# Antibody Fv variants against a glutaredoxin family protein

The target, a glutaredoxin family protein: MATKIIVYTKNNCPNCMHVKFGLKAAEVEFEERNIEEKEEYRKEFDTYGYNAAPVTVFPSGNVLAGFERKEFEDELGF

The starting Fv, with heavy (HC) and light (LC) chains each numbered sequentially: VH: QVQLVQSGAEVKKPGASVKVSCKASGYTFTDTNMHWVRQAPGQGLEWMGYIRPRSGTTKYNEKFRGKATMTSDTSASTAYMELSSLRSDDTAVYYCARGPSYFSPLAYWGQGTTVTVSS VL: DIVMTQSPSTLSASVGDRVTITCKASQDFGKFLAWYQQKPGKAPKLLISDTTKLQSGVPSRFSGSGSGTEFTLTISSLQPDDFATYFCQQYGGDKSTFGQGTKLEIK

This is the structural model for those sequences.
Amino acid sequence: MATKIIVYTKNNCPNCMHVKFGLKAAEVEFEERNIEEKEEYRKEFDTYGYNAAPVTVFPSGNVLAGFERKEFEDELGF
Amino acid sequence: QVQLVQSGAEVKKPGASVKVSCKASGYTFTDTNMHWVRQAPGQGLEWMGYIRPRSGTTKYNEKFRGKATMTSDTSASTAYMELSSLRSDDTAVYYCARGPSYFSPLAYWGQGTTVTVSS
Amino acid sequence: DIVMTQSPSTLSASVGDRVTITCKASQDFGKFLAWYQQKPGKAPKLLISDTTKLQSGVPSRFSGSGSGTEFTLTISSLQPDDFATYFCQQYGGDKSTFGQGTKLEIK
Repeated sequence: MATKIIVYTKNNCPNCMHVKFGLKAAEVEFEERNIEEKEEYRKEFDTYGYNAAPVTVFPSGNVLAGFERKEFEDELGF
Repeated sequence: QVQLVQSGAEVKKPGASVKVSCKASGYTFTDTNMHWVRQAPGQGLEWMGYIRPRSGTTKYNEKFRGKATMTSDTSASTAYMELSSLRSDDTAVYYCARGPSYFSPLAYWGQGTTVTVSS
Repeated sequence: DIVMTQSPSTLSASVGDRVTITCKASQDFGKFLAWYQQKPGKAPKLLISDTTKLQSGVPSRFSGSGSGTEFTLTISSLQPDDFATYFCQQYGGDKSTFGQGTKLEIK
């Protein structure tokens, strides 16, 4: 069963880079939505109410803002 | 408990190749990437790249693309790094190393393998 | 690629001194910076991850700080066991780079 994670990103974002490349290295499937590339993505991002990127939305319904190592490792089962 | 044990020292002629092994124990080998790091005599550390053992997917520092080939054998819990077309400036200690997760720095290191290339 | 530059290259100090080693980056990569200690003939040992997080078993006299493109490792009261070479490493993305190292010598 495939698990699809959505990562809302922006340009020049070190935490976005770390999350994206960490997921790639772990071969966890995800969809990147850069909020500077489409107004639709920016509107979706804004509905979560965070002031920071990335915003990572898990199929479980959990949402993580930015990058806190333990939170990501716990959600991904590391 | 995590332990990385590397193969022994190698002495090679220019133009030869060498394959260094790194046997892992104390964790599930496929749970994290294996990194390789070079240290020339009296010099600093250079990140060479990593392999994800489950898929064989690799990422190389561009300096070592075409020079180094990283592979793994999951049934033996062993990562390999092969250097081709050896030159004297490939003389170095080569380390395997890993972190506890894909998001972490290198918490666990092998003992290092000295490769000497002499003309 | 992100270039990491350490200063000083060599630092002479006495037991009991407070010492600071600096690592500067060519571009911002966030908080994803580690510090390592290496003694001759040994593999590096991870001291600090994520700029400030002290690793288990590392003495509390070691601390890290920094942001943006400038990071520091501080040893508050130097002990004999601390004479070694220290390296910083960025690991923000898919590729990593180390600083060139700082050799900490006994005065």

All structures and binding effects described here came from computation rather than experiment.

## Step 1: HC R52N

HC R52N, in CDR-H2, greatly improved the modelled interface and became the current lead. The arginine had formed a salt bridge with target E27, lain against A26 and E27, and hydrogen-bonded to the backbone of A25 and A26. Asparagine kept only the bond to A25, but HC S104 gained hydrogen bonds to target R69 and E73. The shorter side chain may have let the heavy chain settle into a better position, outweighing the lost salt bridge.

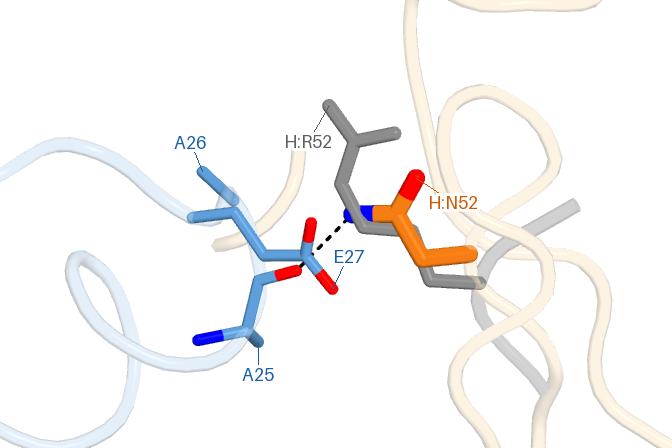
HC R52N is shown with the old side chain in gray, the new one in orange, and target A25, A26 and E27 in blue. In every panel, a dashed line is a polar contact in that particular model; the discussion ignores those that don't recur across predictions.

## Step 2: HC T57S

Predicted binding was unchanged by HC T57S, also in CDR-H2, and the current lead kept threonine. Both side chains offered a hydroxyl that hydrogen-bonded to E27 in a target loop, suggesting that threonine's extra methyl group contributed little.

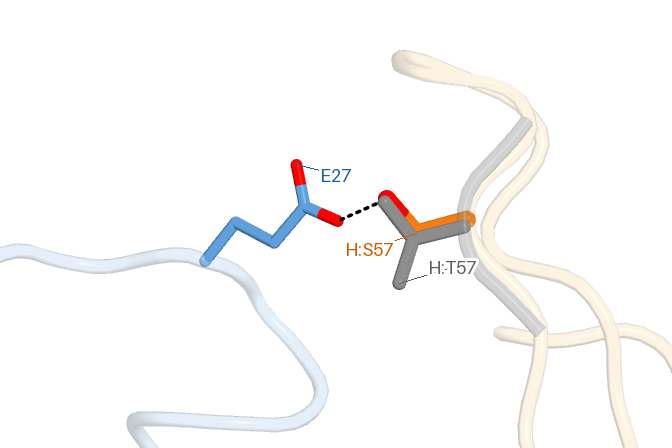
HC T57S is shown beside target E27.

## Step 3: LC F29I

LC F29I, in CDR-L1, was predicted to be advantageous and was carried forward. Phenylalanine and isoleucine each only grazed target P14, but the neighbouring LC D28 now rested against that proline. The benefit was probably indirect, with the smaller hydrophobic residue adjusting how the loop lay.

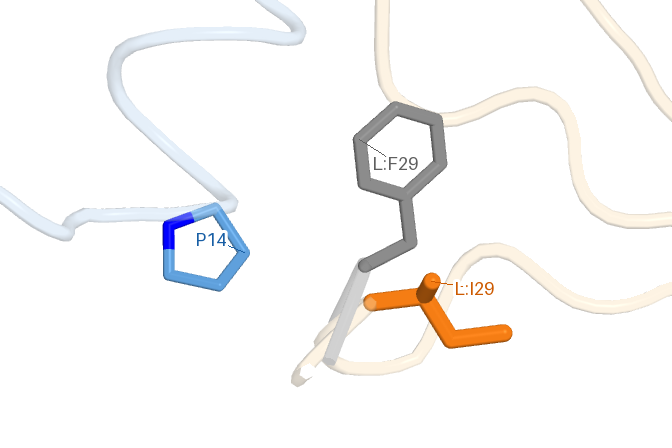
LC F29I is shown near target P14.

## Step 4: LC D50N

In CDR-L2, LC D50N was predicted to be tolerated, but it was not adopted. The neutral amide lost the salt bridge to target R69 and found no stable partner. HC F103 gave up its backbone hydrogen bond to R69 and exchanged packing against target V19 and L23 for R69 and F72, while HC S104 also leaned on R69. These new contacts may have offset the losses.

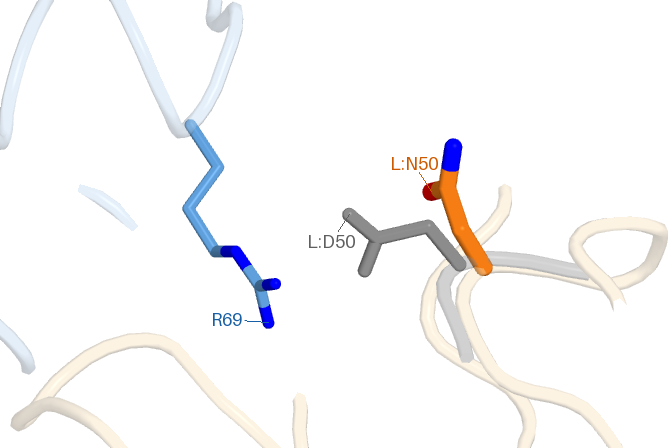
LC D50N is shown with target R69.

## Step 5: HC F103Q

The modelled interface deteriorated with HC F103Q, in CDR-H3, so phenylalanine stayed. Its ring had nestled among target H18, V19, G22, L23, F67, L76 and F78. Glutamine preserved the backbone hydrogen bonds to target H18 and R69, but packed only against H18, F21 and G22. A polar amide was apparently a poor substitute for an aromatic ring in this largely hydrophobic pocket.

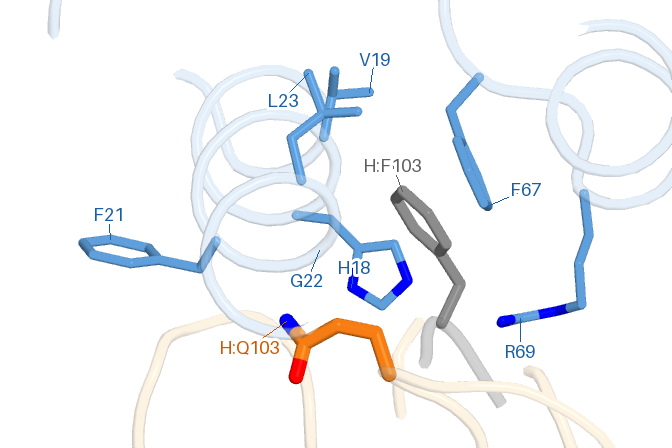
HC F103Q is shown among target H18, V19, F21, G22, L23, F67 and R69.

## Step 6: LC I29M

LC I29M was expected neither to help nor to hurt, and isoleucine remained. Flexible methionine made the same glancing contact with target P14 as branched isoleucine, consistent with a position that shaped CDR-L1 more than it engaged the target.

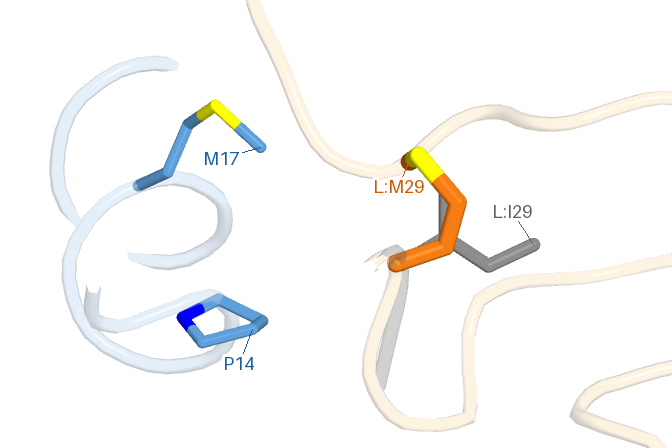
LC I29M is shown near target P14 and M17.

## Step 7: HC S101F

HC S101F, in CDR-H3, was predicted to be severely damaging and was discarded. Phenylalanine retained serine's contact with target F78 but lost its hydrogen bond to E73. Next door, HC Y102 shifted from target A25 and A26 to G22, and HC F103 lost touch with target V19. The rigid ring probably displaced the loop, which may have mattered more than the missing bond.

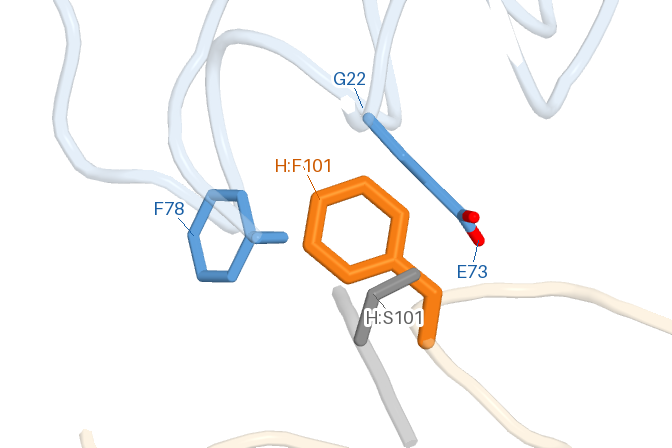
HC S101F is shown with target G22, E73 and F78.

## Step 8: HC N33R

Predicted binding was reduced by HC N33R, in CDR-H1, and the current lead stood. Asparagine had only brushed target A25, whereas arginine pressed against it. That added contact did not explain the decline, though a long, charged side chain may have been hard to accommodate beside a nonpolar alanine.

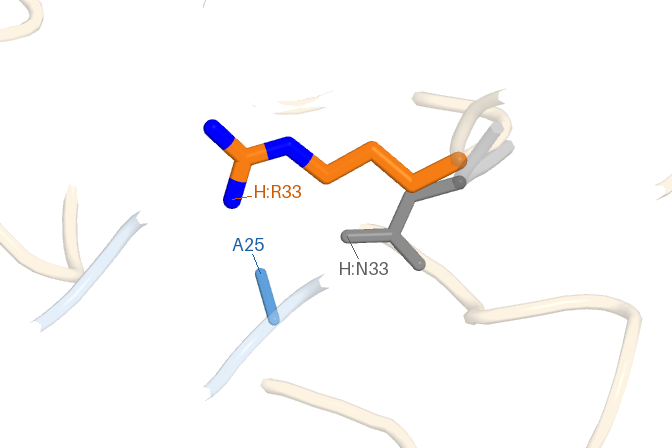
HC N33R is shown beside target A25.

## Step 9: HC N33W

With HC N33W, the modelled interface deteriorated sharply, and asparagine was again retained. Tryptophan replaced a faint contact with packing against target F21 and A25. HC R54 also gained contact with target E27, and HC Y102 with F21 and G22. However, HC N52 lost its hydrogen bond to the target A25 backbone, and HC S55 and T57 lost theirs to E27. The bulky indole seemed to gain packing at the expense of the polar network of CDR-H2.

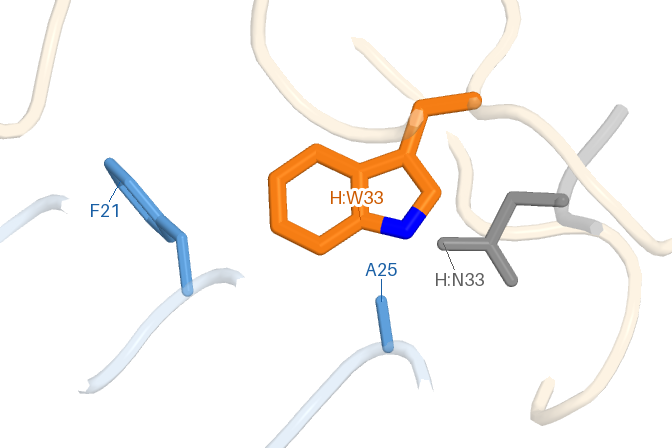
HC N33W is shown with target F21 and A25.

## Step 10: LC G92V

LC G92V, in CDR-L3, was expected to help and joined the current lead. Glycine had hydrogen-bonded to target H18 through its backbone. Valine preserved those bonds and added packing against target P14 and M17. The likely gain came from covering nonpolar helix surface without disturbing the existing backbone interactions.

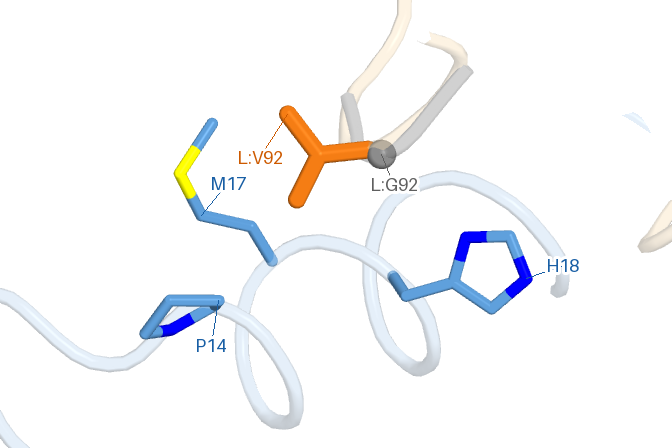
LC G92V is shown with target P14, M17 and H18.

## Step 11: LC D94T

The modelled interface held steady with LC D94T, a CDR-L3 mutation that was not kept. Threonine lay against target F21 as aspartate had, suggesting that the charge was dispensable. Elsewhere, LC F32 gained contact with target P14, while HC F103 lost contact with L23.

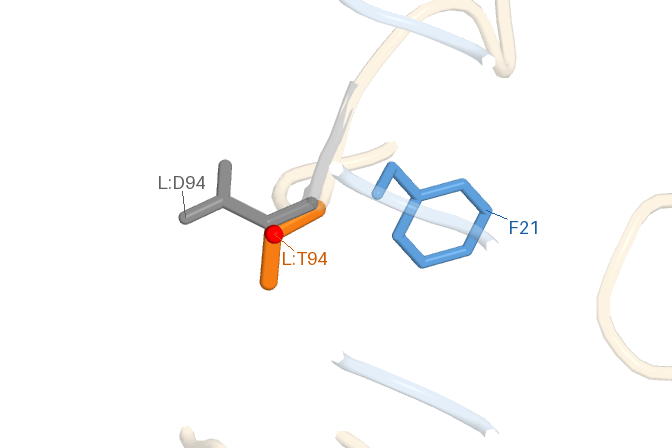
LC D94T is shown beside target F21.

## Step 12: HC Y102A

HC Y102A, in CDR-H3, was predicted to be tolerated, though the current lead kept tyrosine. Alanine still met target A25 and A26 but could not reach F78. Unlike the adjacent ring of HC F103, this one appeared to add little.

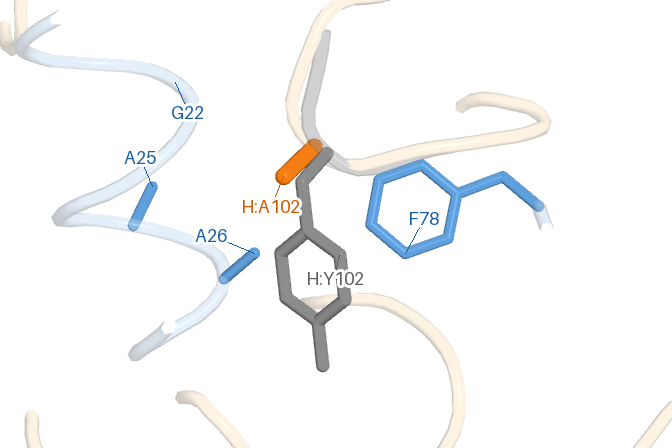
HC Y102A is shown with target G22, A25, A26 and F78.

## Step 13: LC G93A

LC G93A left predicted binding essentially unchanged and was set aside. This CDR-L3 glycine had skimmed target M17 and F21, and the new methyl group settled against F21. LC F32 also reached target P14, but HC Y50 and N52 lost their packing against A25 and E27, respectively. Light-chain gains and heavy-chain losses may have cancelled.

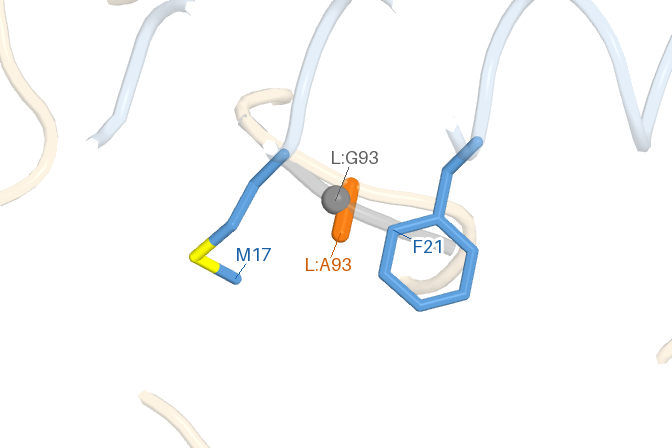
LC G93A is shown near target M17 and F21.

## Step 14: HC S104P

HC S104P, in CDR-H3, was predicted to be neutral, so serine stayed. Proline lacks a hydroxyl, but its backbone took over hydrogen bonding to target R69, perhaps cushioning the change. HC Y102 lost contact with target A25, and HC F103 lost its packing against V19 and its backbone bond to H18, without an evident net cost.

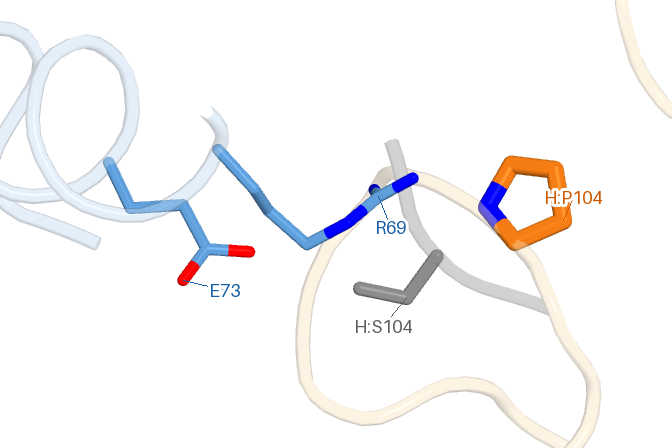
HC S104P is shown with target R69 and E73.

## Step 15: HC Y50T

The modelled interface neither improved nor deteriorated with HC Y50T, and the mutation was not carried forward. The CDR-H2 tyrosine had rested on target A25, while the shorter threonine made no lasting contact with the target. That packing therefore seemed dispensable.

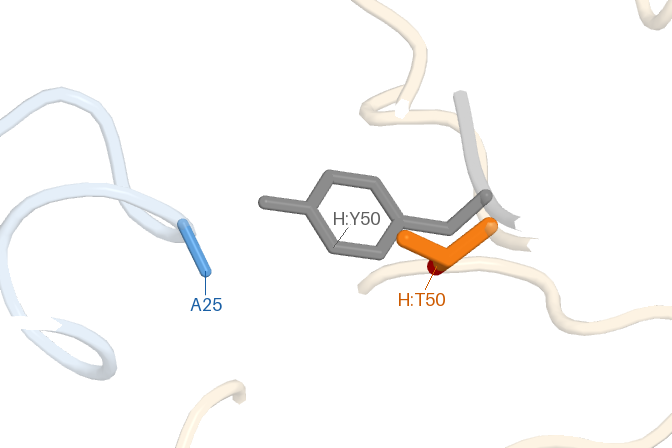
HC Y50T is shown near target A25.

## Step 16: HC S101R

Predicted binding was about the same with HC S101R, leaving the current lead in place. Arginine kept serine's packing against target E73 and reached F78, but the hydrogen bond to E73 disappeared, as did that between HC S104 and target R69. Since phenylalanine had also lost the E73 bond, its penalty more plausibly arose from rigid bulk, whereas flexible arginine could bend to fit.

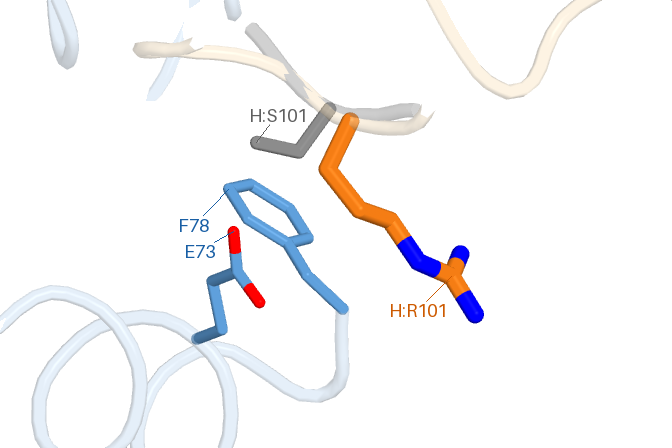
HC S101R is shown with target E73 and F78.

## Step 17: LC D28V

LC D28V, in CDR-L1, was predicted to be tolerated without benefit and was not adopted. Valine and aspartate both leaned on target P14, so this contact apparently needed no charge. LC F32 also picked up P14, while HC N52 stopped packing against target E27.

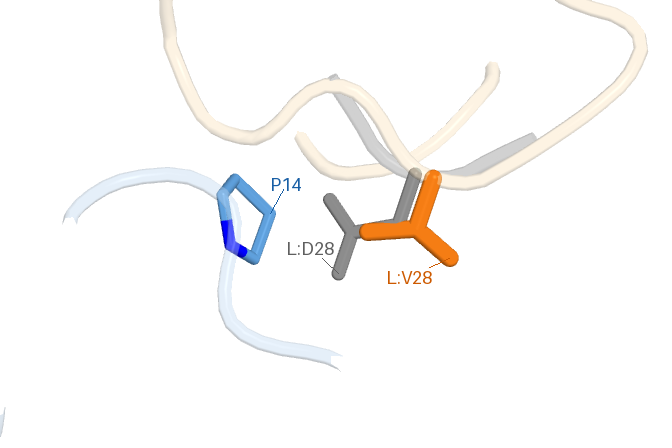
LC D28V is shown beside target P14.

## The final design and what the target favors

The best design combined HC R52N with LC F29I/G92V. Its interface was modelled with confidence, and its predicted binding was greatly improved over the start.

Its sequence: VH: QVQLVQSGAEVKKPGASVKVSCKASGYTFTDTNMHWVRQAPGQGLEWMGYINPRSGTTKYNEKFRGKATMTSDTSASTAYMELSSLRSDDTAVYYCARGPSYFSPLAYWGQGTTVTVSS VL: DIVMTQSPSTLSASVGDRVTITCKASQDIGKFLAWYQQKPGKAPKLLISDTTKLQSGVPSRFSGSGSGTEFTLTISSLQPDDFATYFCQQYVGDKSTFGQGTKLEIK

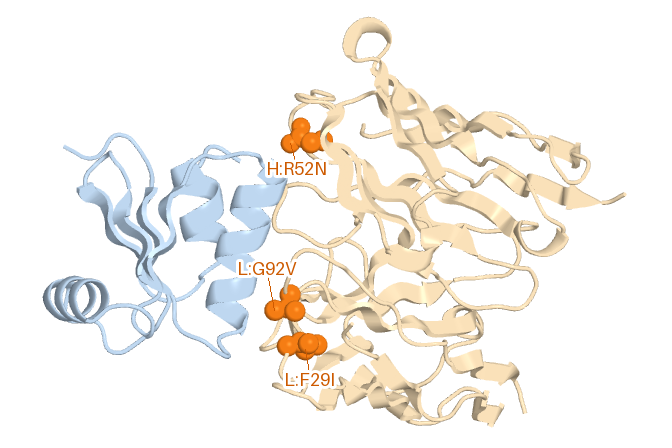
The final complex is shown with the target in pale blue, the binder in pale orange, and the side chains that differ from the start as orange spheres.

The predictions favored an aromatic anchor at HC 103, where phenylalanine filled the pocket formed by target V19, G22, L23, F67, L76 and F78. Around target A25 to E27, they favored compact polar residues: asparagine at HC 33 and 52, supported by hydroxyls at HC 55 and 57. On the light chain, they preferred valine at 92, covering target P14 and M17 while its backbone held H18, and isoleucine or methionine over phenylalanine at 29.

The rings of HC Y50 and Y102 and the charges of LC D28, D50 and D94 were individually replaceable in the models. The changes to avoid were a polar replacement for the HC 103 ring, a rigid aromatic at HC 101, arginine at HC 52, and large side chains at HC 33, even when they added contact with the target.